Scientist: Our target is a KTSC domain-containing protein, a small domain, and the binder is an antibody Fv. What part of the target does the starting design address? These are the sequences, numbered sequentially along each chain.

Target: MRRISVVSSNLASVGYESGSGTLEVQFHSGAIYQYTGVPESVYSGLMGAASKGGYLDAFVKKAGYPAVRVS

Starting design: VH: QVQLQESGPGLVKPSETLSLTCAVSGYTINSDNFDGWIRQPPGKGLEWIGSIFYSGSTLYNPSLKSRVTISVDTSKNQFSLKLSSVTAADTAVYYCAGMSFTILNLNNWGQGTLVTVSS VL: QSVLTQPPSVSAAPGQKVTISCSGSSSNLGVFGFSWYQQLPGTAPKLLIYDNSKRPSGIPDRFSGSKSGTSATLGITGLQTGDEADYYCGTIDSTASTVFGGGTKLEIK

Backbone model:
């Protein structure tokens, strides 16, 4: 998936595919995760958040969207 | 425009279940916001009860968690509150509210409905 | 047990200014910004300030907000009798839970 680099202590890059609602996150560790069924408004909120790692934990992970590690 | 409307019985007997519904218009529960319930006992402050994500995942105030169920019906664009085993301490104005995923604040409130717990 | 603490009341004369403090008990608070709500007598709360300092459309610039660490401040200048209300700070903590302060009653004398 095409990703955009972000300024974050935890996240290196973020991508989103609106057709499937798939959010892809690359961590600075090199791990890449995909979350499915994610509303576009959540992606917009993540990209606008001052703490992107905090936002991901609170509104993506805690919200329980299915996740798969893809690398 | 955005509107939230609480509905349900205004009087509930002790030990019974308080049940409220919030009808939402002007945004879609499943894509724009996650939604929740707040209450305010007469003359007192605001107390968050809980919130529900589109996925159906819930977060509850730990002090109420054992008695609270929040659910969503996305086909009706409604969400609901059930509070079991009520006492006089549960008498309050109950608000439903929406939080945008992008601005992370309670920018939409219902007008509130008073629920009195009395014999 | 994250707590937001506000003074129970503040008072000032019409035309004056006032600040209302909101002190957070832990680093979990304010990660996503602070909000302020006005509750006029007999009404639902209304959003005044979000993201620490931003005003929704229709809120006059005599209402201001700021953040310092886990604490927030609401400022109101040019006080009017219609500003007499309860004021609540709020935030979404790092676990997505909503936290409110205890509220501050503003009296205009």
């Amino acid at each position: 998936m095409r990703r955009i680099s972000v300024v974050s202590s935890n996240l290196a890059s973020v991508g989103y595919e609106s057709g499937s609602g798939t959010l892809e996150v690359q961590f600075h560790s090199g791990a890449i995760y995909q979350y499915t069924g994610v509303p576009e408004s959540v992606y917009s909120g993540l990209m606008g958040a001052a703490s992107k790692g905090g936002y991901l934990d609170a509104f993506v992970k805690k919200a329980g969207y299915p996740a798969v590690r893809v690398s | 425009q955005v509107q939230l409307q609480e509905s349900g019985p205004g009087l509930v007997k002790p030990s019974e279940t308080l049940s409220l519904t919030c009808a939402v218009s002007g945004y879609t529960i499943n894509s724009d916001n996650f939604d929740g319930w707040i209450r305010q006992p007469p003359g007192k402050g605001l107390e968050w009860i809980g919130s529900i994500f589109y996925s159906g995942s819930t977060l509850y105030n730990p002090s109420l968690k054992s008695r609270v169920t929040i659910s969503v019906d996305t086909s009706k664009n409604q969400f609901s509150l059930k509070l079991s085993s009520v006492t006089a301490a549960d008498t309050a104005v109950y608000y439903c509210a929406g939080m945008s995923f992008t601005i992370l604040n309670l920018n939409n409130w219902g007008q509130g409905t008073l629920v009195t717990v009395s014999s | 047990q994250s707590v937001l603490t506000q003074p129970p009341s503040v008072s000032a004369a019409p035309g004056q200014k006032v600040t209302i403090s909101c002190s957070g008990s832990s680093s979990n608070l304010g990660v996503f910004g602070f909000s302020w709500y006005q509750q006029l007598p007999g009404t639902a709360p209304k959003l005044l300030i979000y993201d620490n300092s931003k005003r929704p459309s229709g809120i006059p610039d005599r209402f201001s907000g700021s953040k310092s660490g886990t604490s927030a401040t609401l400022g109101i200048t040019g006080l009017q009798t219609g500003d007499e209300a309860d004021y609540y700070c709020g935030t979404i903590d790092s676990t997505a839970s909503t936290v409110f302060g205890g509220g501050t009653k503003l009296e205009i004398k």

Colleague: It sits on a mostly greasy patch. Val42, Tyr55, Ala58 and Phe59 lie in helices, with Lys62 and Ala63 in a neighbouring loop. I'll prefix binder residues with H: or L:, and anything unprefixed belongs to the target. H:Phe34, H:Leu104, L:Phe32 and L:Ile92 pack against Phe59, while H:Ser55 and H:Ser57 hydrogen-bond to the backbone of Ala63. Bear in mind that the structures and the binding effects are all computed, not measured, and may be wrong.

Scientist: The starting design is the reference, then. In CDR-H1, H:F34I trades an aromatic ring for a smaller branched chain. Can you tell me whether it improves or worsens predicted binding?

Colleague: Neither; it is predicted to be about neutral, so the reference stays. H:Phe34 packs on Phe59, and H:Ile34 does the same, while H:Phe101 picks up a contact there too. Presumably either hydrophobic side chain satisfies that ring.

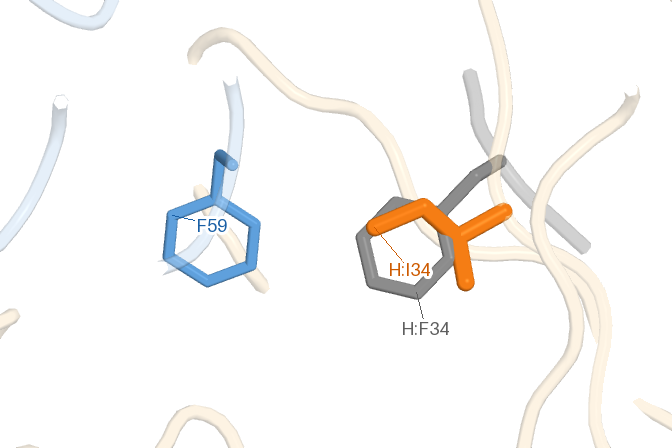
Close-up of H:F34I near target Phe59, with the old side chain in gray, the new one in orange and the target's residue in blue. Throughout, dashed lines are the polar contacts of just the one model drawn; some don't hold up in repeat predictions, and the text doesn't count them.

Scientist: The next trial pairs H:N30M in CDR-H1 with H:S57L in CDR-H2. What is your best estimate: does the pair strengthen, weaken or preserve binding?

Colleague: It weakens binding greatly, by this estimate, and the reference stands. H:Asn30 has no steady contact with the target to lose. H:Ser57 has more at stake: its side chain hydrogen-bonds to the backbone of Ala63 and packs there. Leucine cannot make that hydrogen bond, which may be part of the trouble. The model finds no dependable placement for the variant, so the two mutations can't be separated.

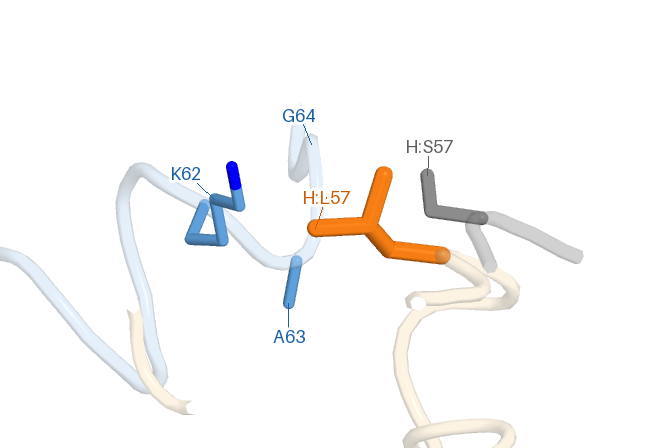
Close-up of H:S57L laid onto the earlier design's pose, with target Lys62, Ala63 and Gly64.

Scientist: Now three mutations together: H:F101L in CDR-H3, L:F32N in CDR-L1 and L:T95S in CDR-L3. Do they weaken the predicted interaction?

Colleague: No, the predicted interaction tightens, and by a large margin. All three carry forward into the new reference. H:Phe101 packs on Val42 and makes a backbone hydrogen bond to Tyr55; H:Leu101 makes its backbone hydrogen bond to Ser41 instead. L:Phe32 packs on Gly54, Tyr55, Ala58 and Phe59, whereas L:Asn32 keeps only Tyr55 but adds a hydrogen bond to it. L:Thr95 grazes Lys62, and L:Ser95 grazes Ala58 and Phe59. The whole pose shifts, moving the hydrogen bonds of H:Ser55 and H:Ser57 from the backbone of Ala63 to that of Lys62. The polar asparagine may suit the tyrosine better than a ring does, but no single mutation can claim the gain.

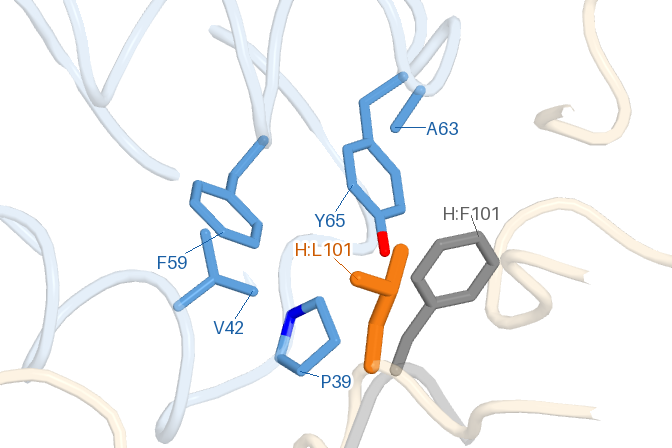
Close-up of H:F101L, the old binder laid onto the new pose, with target Pro39, Val42, Phe59, Ala63 and Tyr65.

Scientist: L:S94N is a single mutation in CDR-L3. In the model, does it tighten or loosen the complex?

Colleague: It loosens the modelled complex severely, so the reference is unchanged. L:Ser94 makes only slight contact with Gly54, Tyr55, Ala58 and Phe59. With asparagine there, the model no longer gives a trustworthy arrangement. My inference is that the larger side chain fits poorly against this crowded stretch.

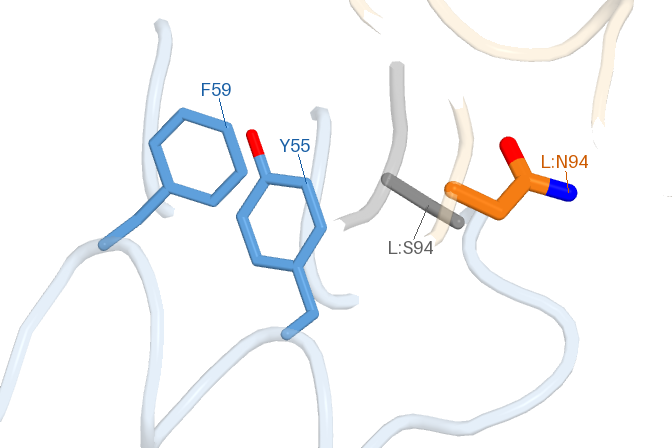
Close-up of L:S94N laid onto the earlier design's pose, with target Tyr55 and Phe59.

Scientist: What about H:S55R in CDR-H2 together with L:S94F? Does the pair improve or worsen predicted binding?

Colleague: It worsens it, again by a large predicted margin, and is not kept. H:Ser55 hydrogen-bonds to the backbone of Lys62, and L:Ser94 lightly touches the Tyr55 and Phe59 area. Neither replacement has a reliable modelled position. Both are much bulkier, and arginine also brings positive charge near Lys62, so size or charge could be to blame. The trial can't say which mutation matters more.

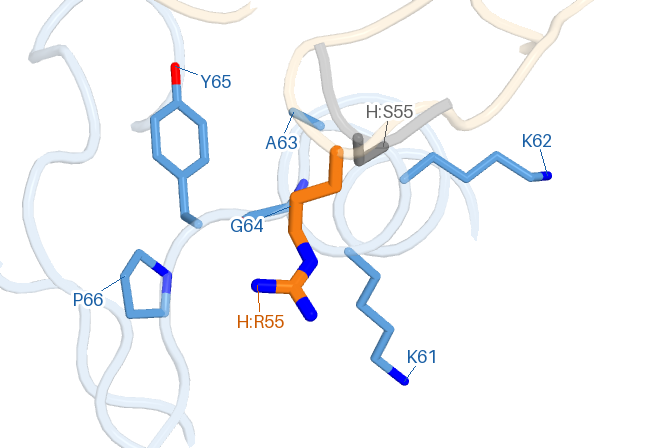
Close-up of H:S55R laid onto the earlier design's pose, with target Lys61, Lys62, Ala63, Gly64, Tyr65 and Pro66.

Scientist: Next come H:S31Y and H:D32I in CDR-H1, plus L:V31Q in CDR-L1. Would you estimate stronger, weaker or preserved binding?

Colleague: Much weaker, by this estimate; the reference holds. H:Ser31 brushes Tyr65 and H:Asp32 brushes Pro39, but L:Val31 packs properly on Gly45, Gly48 and Ala49. Putting polar glutamine against that small, nonpolar surface is a plausible cost. With no confident structure for the trio, that remains a guess.

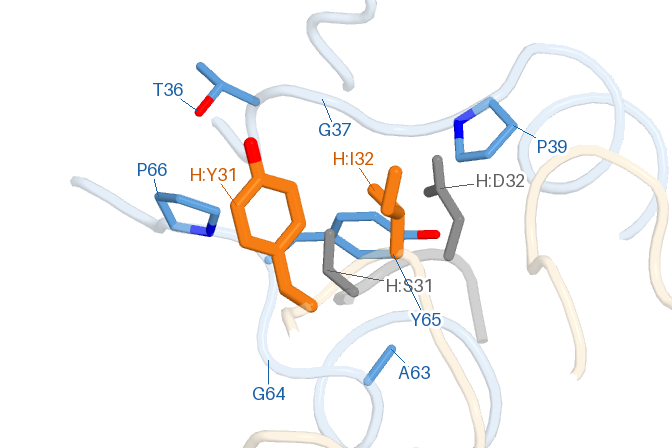
Close-up of H:S31Y and H:D32I, with target Thr36, Gly37, Pro39, Ala63, Gly64, Tyr65 and Pro66.

Scientist: H:S31R comes with H:L101Q in CDR-H3. Does this pair weaken the predicted interaction?

Colleague: Yes, it is predicted to weaken it a great deal, so neither mutation is adopted. H:Ser31 only skims Tyr65, while H:Leu101 holds Ser41 through a backbone hydrogen bond. Glutamine could in principle keep that bond, since it doesn't depend on the side chain, but it gives up leucine's greasy character, which may matter here. The model offers no pose firm enough to check.

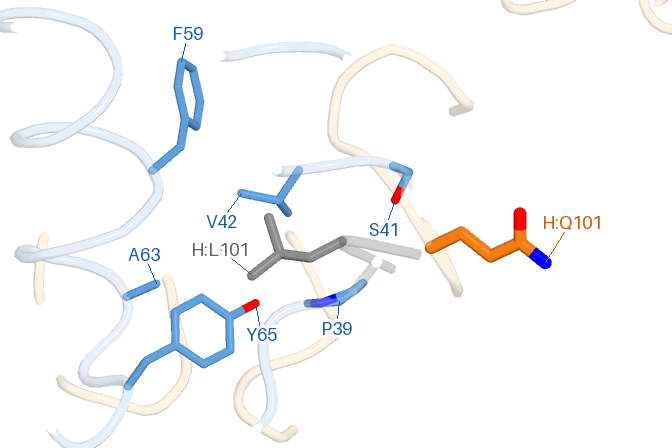
Close-up of H:L101Q, with target Pro39, Ser41, Val42, Phe59, Ala63 and Tyr65.

Scientist: H:S31N changes that CDR-H1 position alone. Does the modelled complex tighten or loosen?

Colleague: Neither; the modelled complex is essentially unchanged, and the reference keeps its serine. H:Ser31 makes a glancing contact with Tyr65, and so does H:Asn31. Swapping one small polar side chain for another seems to gain nothing against the tyrosine.

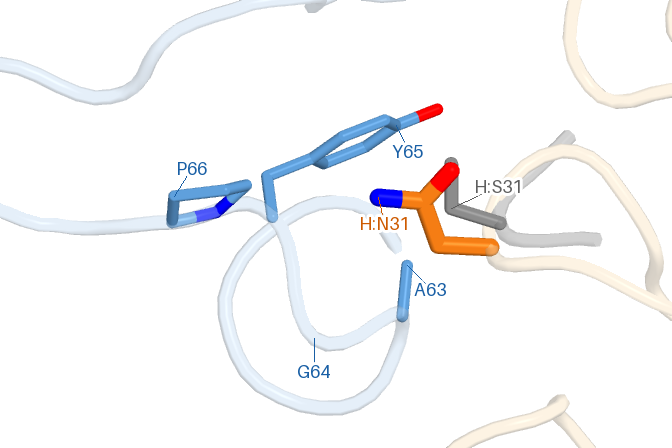
Close-up of H:S31N, with target Ala63, Gly64, Tyr65 and Pro66.

Scientist: And H:S31I, alone at the same position? Does it improve or worsen predicted binding?

Colleague: It improves it, plainly, according to the predictions, and H:Ile31 joins the reference. Where H:Ser31 just grazes Tyr65, H:Ile31 packs against it. A hydrophobic side chain beside an aromatic ring is a sensible explanation, and because this mutation stands alone, the predicted gain belongs to it.

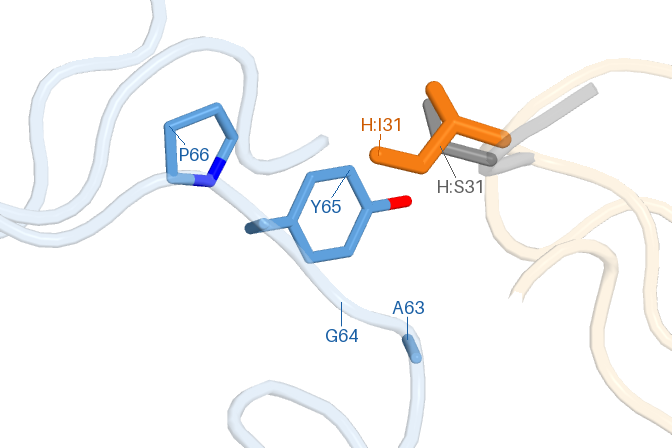
Close-up of H:S31I, with target Ala63, Gly64, Tyr65 and Pro66.

Scientist: H:S55W puts a large aromatic into CDR-H2. Does your best estimate have it strengthening, weakening or preserving binding?

Colleague: Weakening, by this estimate, and severely; the reference keeps H:Ser55. That serine hydrogen-bonds to the backbone of Lys62. The model can't place the tryptophan version with any assurance. Its sheer size is the likeliest problem, and here no second mutation clouds the reading.

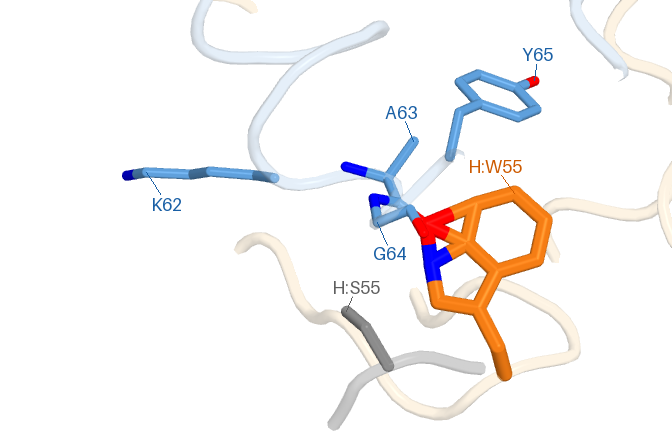
Close-up of H:S55W, with target Lys62, Ala63, Gly64 and Tyr65.

Scientist: H:S57G in CDR-H2 is tried with L:A96L in CDR-L3. Does that weaken the predicted interaction?

Colleague: Yes, the model has it much weaker, so the reference stays. H:Ser57 hydrogen-bonds to the backbone of Lys62 and packs on that residue; H:Gly57, having no side chain to offer, merely grazes it. L:Ala96 packs on Phe59, but L:Leu96 turns to Tyr55. H:Phe34 and H:Phe53 gain contacts with Phe59, while H:Leu104 loses its own and L:Val31 lets go of Gly45. The lost hydrogen bond may well hurt, though the leucine could be equally responsible.

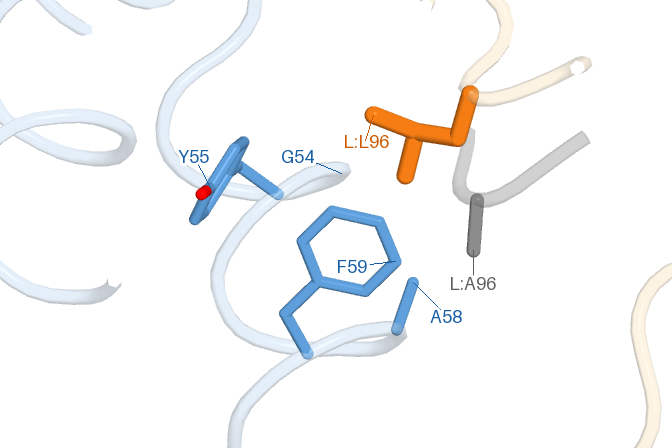
Close-up of L:A96L, with target Gly54, Tyr55, Ala58 and Phe59.

Scientist: Consider H:I31T, L:N32S and L:D93N, the last in CDR-L3. Do they tighten or loosen the modelled complex?

Colleague: They loosen it badly in the model, and none is retained. H:Ile31 packs on Tyr65; H:Thr31 packs on Pro39 instead. L:Asn32 loses its hydrogen bond and packing at Tyr55, since L:Ser32 has no steady contact. L:Asp93's light touch on Phe59 also goes. The pose shifts, costing H:Asp32's hydrogen bond to Tyr65 and H:Ser57's packing on Lys62. Serine may simply be too short to replace asparagine, but the three mutations remain entangled.

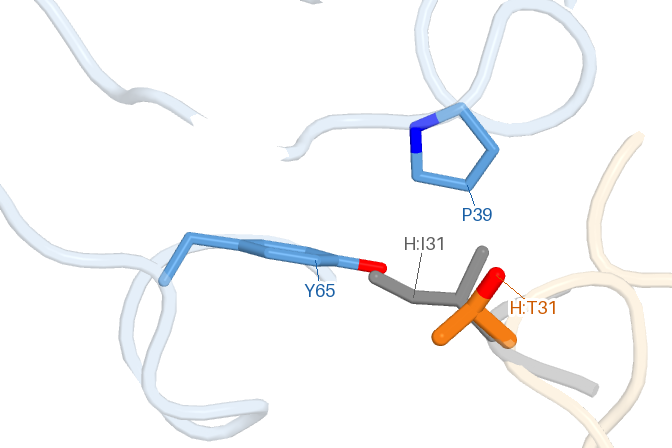
Close-up of H:I31T, the old binder laid onto the new pose, with target Pro39 and Tyr65.

Scientist: H:L101F and H:T102K, both in CDR-H3, come with L:S94G. Is predicted binding improved or worsened?

Colleague: It is worsened, plainly though not drastically, in the predictions. The reference is unchanged. H:Phe101 keeps leucine's backbone hydrogen bond to Ser41 and its packing on Phe59 and Tyr65, then adds Val42 and Ala63. H:Lys102 and L:Gly94 keep the contacts of the residues they replace. Meanwhile H:Ser57 loses both its hydrogen bond and its packing at Lys62. That loss may outweigh the extra aromatic contact, but which mutation causes it is unclear.

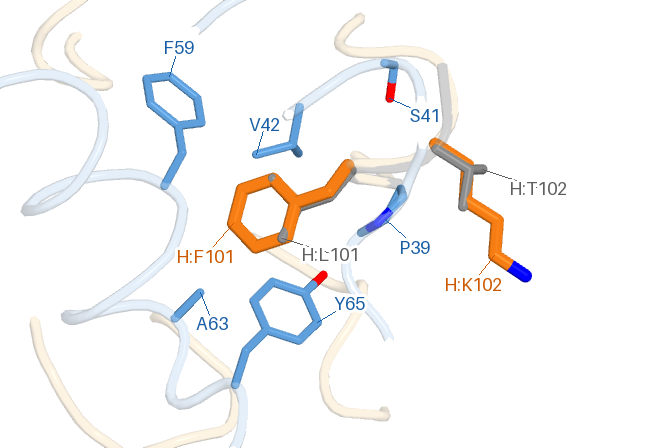
Close-up of H:L101F and H:T102K, with target Pro39, Ser41, Val42, Phe59, Ala63 and Tyr65.

Scientist: H:S55K is paired with L:I92L in CDR-L3. Stronger, weaker or preserved, by your estimate?

Colleague: Preserved, by this estimate, so the reference carries on as it is. H:Ser55 gives up its hydrogen bond to the backbone of Lys62, and H:Lys55 only skims Ala63 and Gly64. L:Leu92 packs on Phe59 just as L:Ile92 does, as expected for two similar hydrophobic side chains. The serine's bond therefore looks helpful rather than essential, unless the leucine is quietly compensating.

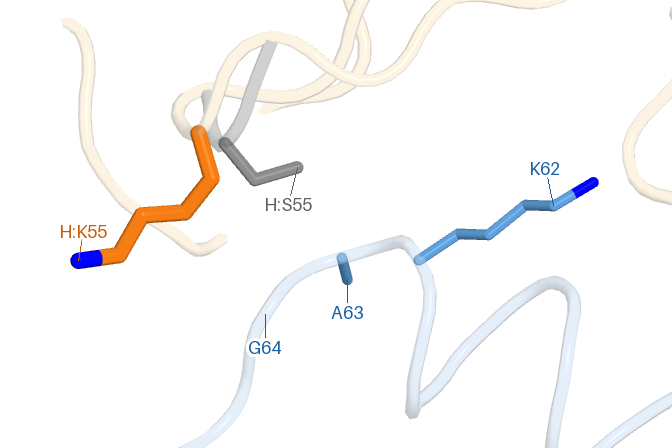
Close-up of H:S55K, with target Lys62, Ala63 and Gly64.

Scientist: L:A96M is a lone mutation in CDR-L3. Does it weaken the predicted interaction?

Colleague: Yes, it is predicted to weaken it greatly, and L:Ala96 stays in the reference. The alanine packs on Phe59, and the methionine packs on both Phe59 and Ala58. The contacts alone don't explain the drop; perhaps the longer side chain asks for more room than this spot has.

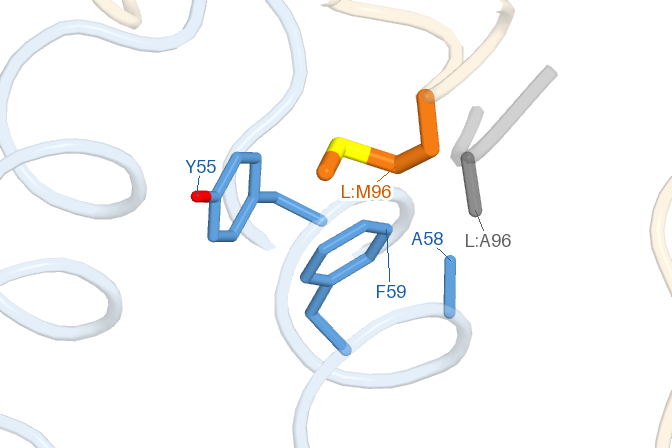
Close-up of L:A96M, with target Tyr55, Ala58 and Phe59.

Scientist: Now H:I31M, H:I103T in CDR-H3 and L:N32I. Does this set tighten or loosen the modelled complex?

Colleague: It loosens it heavily in the model, and the reference stands. H:Met31 only brushes Tyr65, where H:Ile31 packs. H:Thr103 drops a faint touch on Ser41. L:Ile32 has no steady contact, so the hydrogen bond from L:Asn32 to Tyr55 disappears, as a nonpolar side chain would lead us to expect. H:Asp32 also loses its hydrogen bond to Tyr65. New packing by H:Phe34 and H:Phe53 on Phe59 doesn't make up for it, and the blame can't be divided.

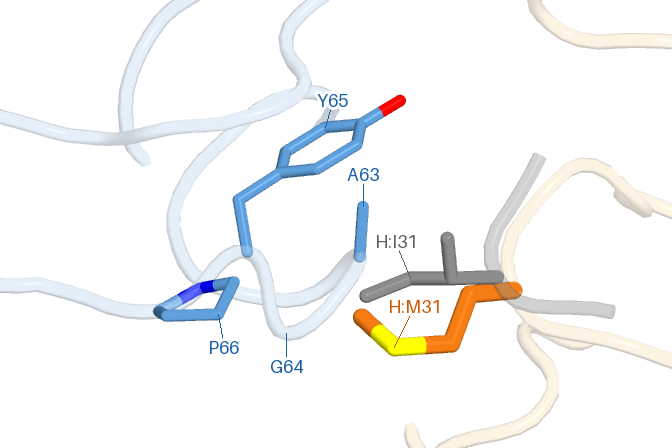
Close-up of H:I31M, with target Ala63, Gly64, Tyr65 and Pro66.

Scientist: H:M99L and H:N105G both fall in CDR-H3. Do they improve or worsen predicted binding?

Colleague: They improve it, plainly, by prediction, and both enter the reference. Yet neither position has a steady target contact before or after, so the contacts don't explain the gain. Glycine's flexibility might help the loop settle, but that is only a possibility, and the two mutations are not separated.

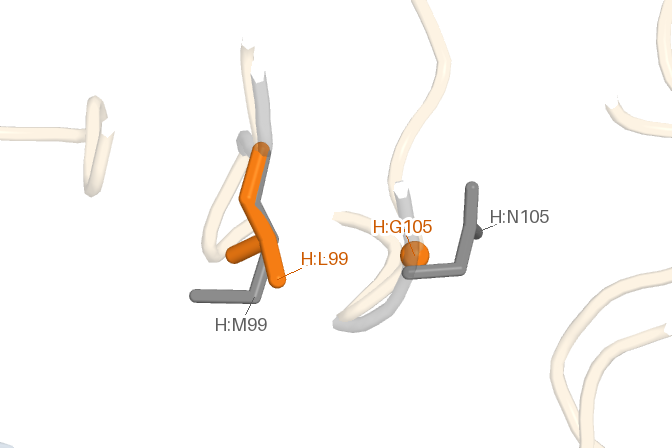
Close-up of H:M99L and H:N105G, with no target residue close enough to be drawn.

Scientist: What of H:S57D in CDR-H2 with H:I103Y and H:L104M in CDR-H3? Does the set strengthen, weaken or preserve binding?

Colleague: It weakens binding severely, by this estimate, and is set aside. H:Ser57 hydrogen-bonds to the backbone of Lys62 and packs there, H:Ile103 brushes Ser41, and H:Leu104 packs on Ser41 and Phe59. A negative charge near a lysine might sound attractive, but the model yields no convincing pose to support it. Nothing here singles out one culprit.

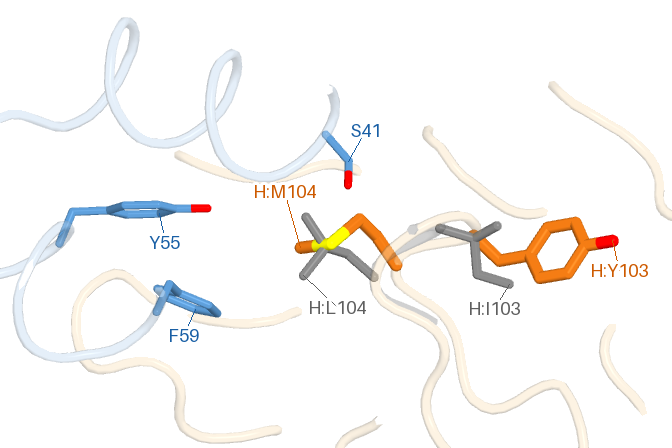
Close-up of H:L104M and H:I103Y laid onto the earlier design's pose, with target Ser41, Tyr55 and Phe59.

Scientist: Which design is the overall best, then?

Colleague: The reference as it now stands, carrying H:S31I, H:M99L, H:F101L, H:N105G, L:F32N and L:T95S. It is predicted to bind far better than the start.

Final design: VH: QVQLQESGPGLVKPSETLSLTCAVSGYTINIDNFDGWIRQPPGKGLEWIGSIFYSGSTLYNPSLKSRVTISVDTSKNQFSLKLSSVTAADTAVYYCAGLSLTILGLNNWGQGTLVTVSS VL: QSVLTQPPSVSAAPGQKVTISCSGSSSNLGVNGFSWYQQLPGTAPKLLIYDNSKRPSGIPDRFSGSKSGTSATLGITGLQTGDEADYYCGTIDSSASTVFGGGTKLEIK

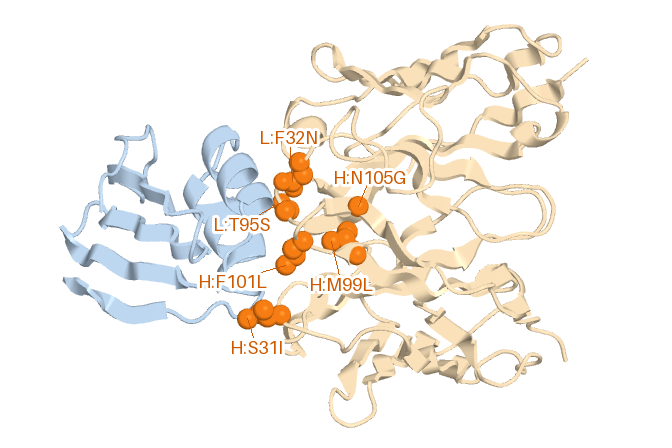
The whole final complex, target in pale blue and binder in pale orange, with the side chains that differ from the start as orange spheres.

Scientist: What does this target want from a binder?

Colleague: The predictions favor hydrophobic side chains around Phe59 and Tyr65. At H:31, isoleucine beats serine and asparagine; threonine and methionine fare badly, though only in company. Leucine looks best at H:101, with the same caveat about its rivals, phenylalanine and glutamine. H:34 accepts phenylalanine or isoleucine, and H:Leu104 and L:Ile92 also cover Phe59.

Polar side chains belong at particular points. L:Asn32 hydrogen-bonds to Tyr55, and both sets that replace it do poorly. H:Ser57 reaches the backbone of Lys62, and leucine, glycine and aspartate all appear there in failing sets. H:Ser55 does a similar job, but lysine seems tolerable.

Avoid bulk where the fit is close. Tryptophan at H:55, methionine at L:96 and asparagine at L:94 each fail alone in the predictions, so small residues are favored there. L:Val31 suits the small surface of Gly45, Gly48 and Ala49, though its replacement is tested only in a set. Don't just count contacts, either: some variants add packing and are still predicted to be worse, while H:M99L with H:N105G helps without touching the target.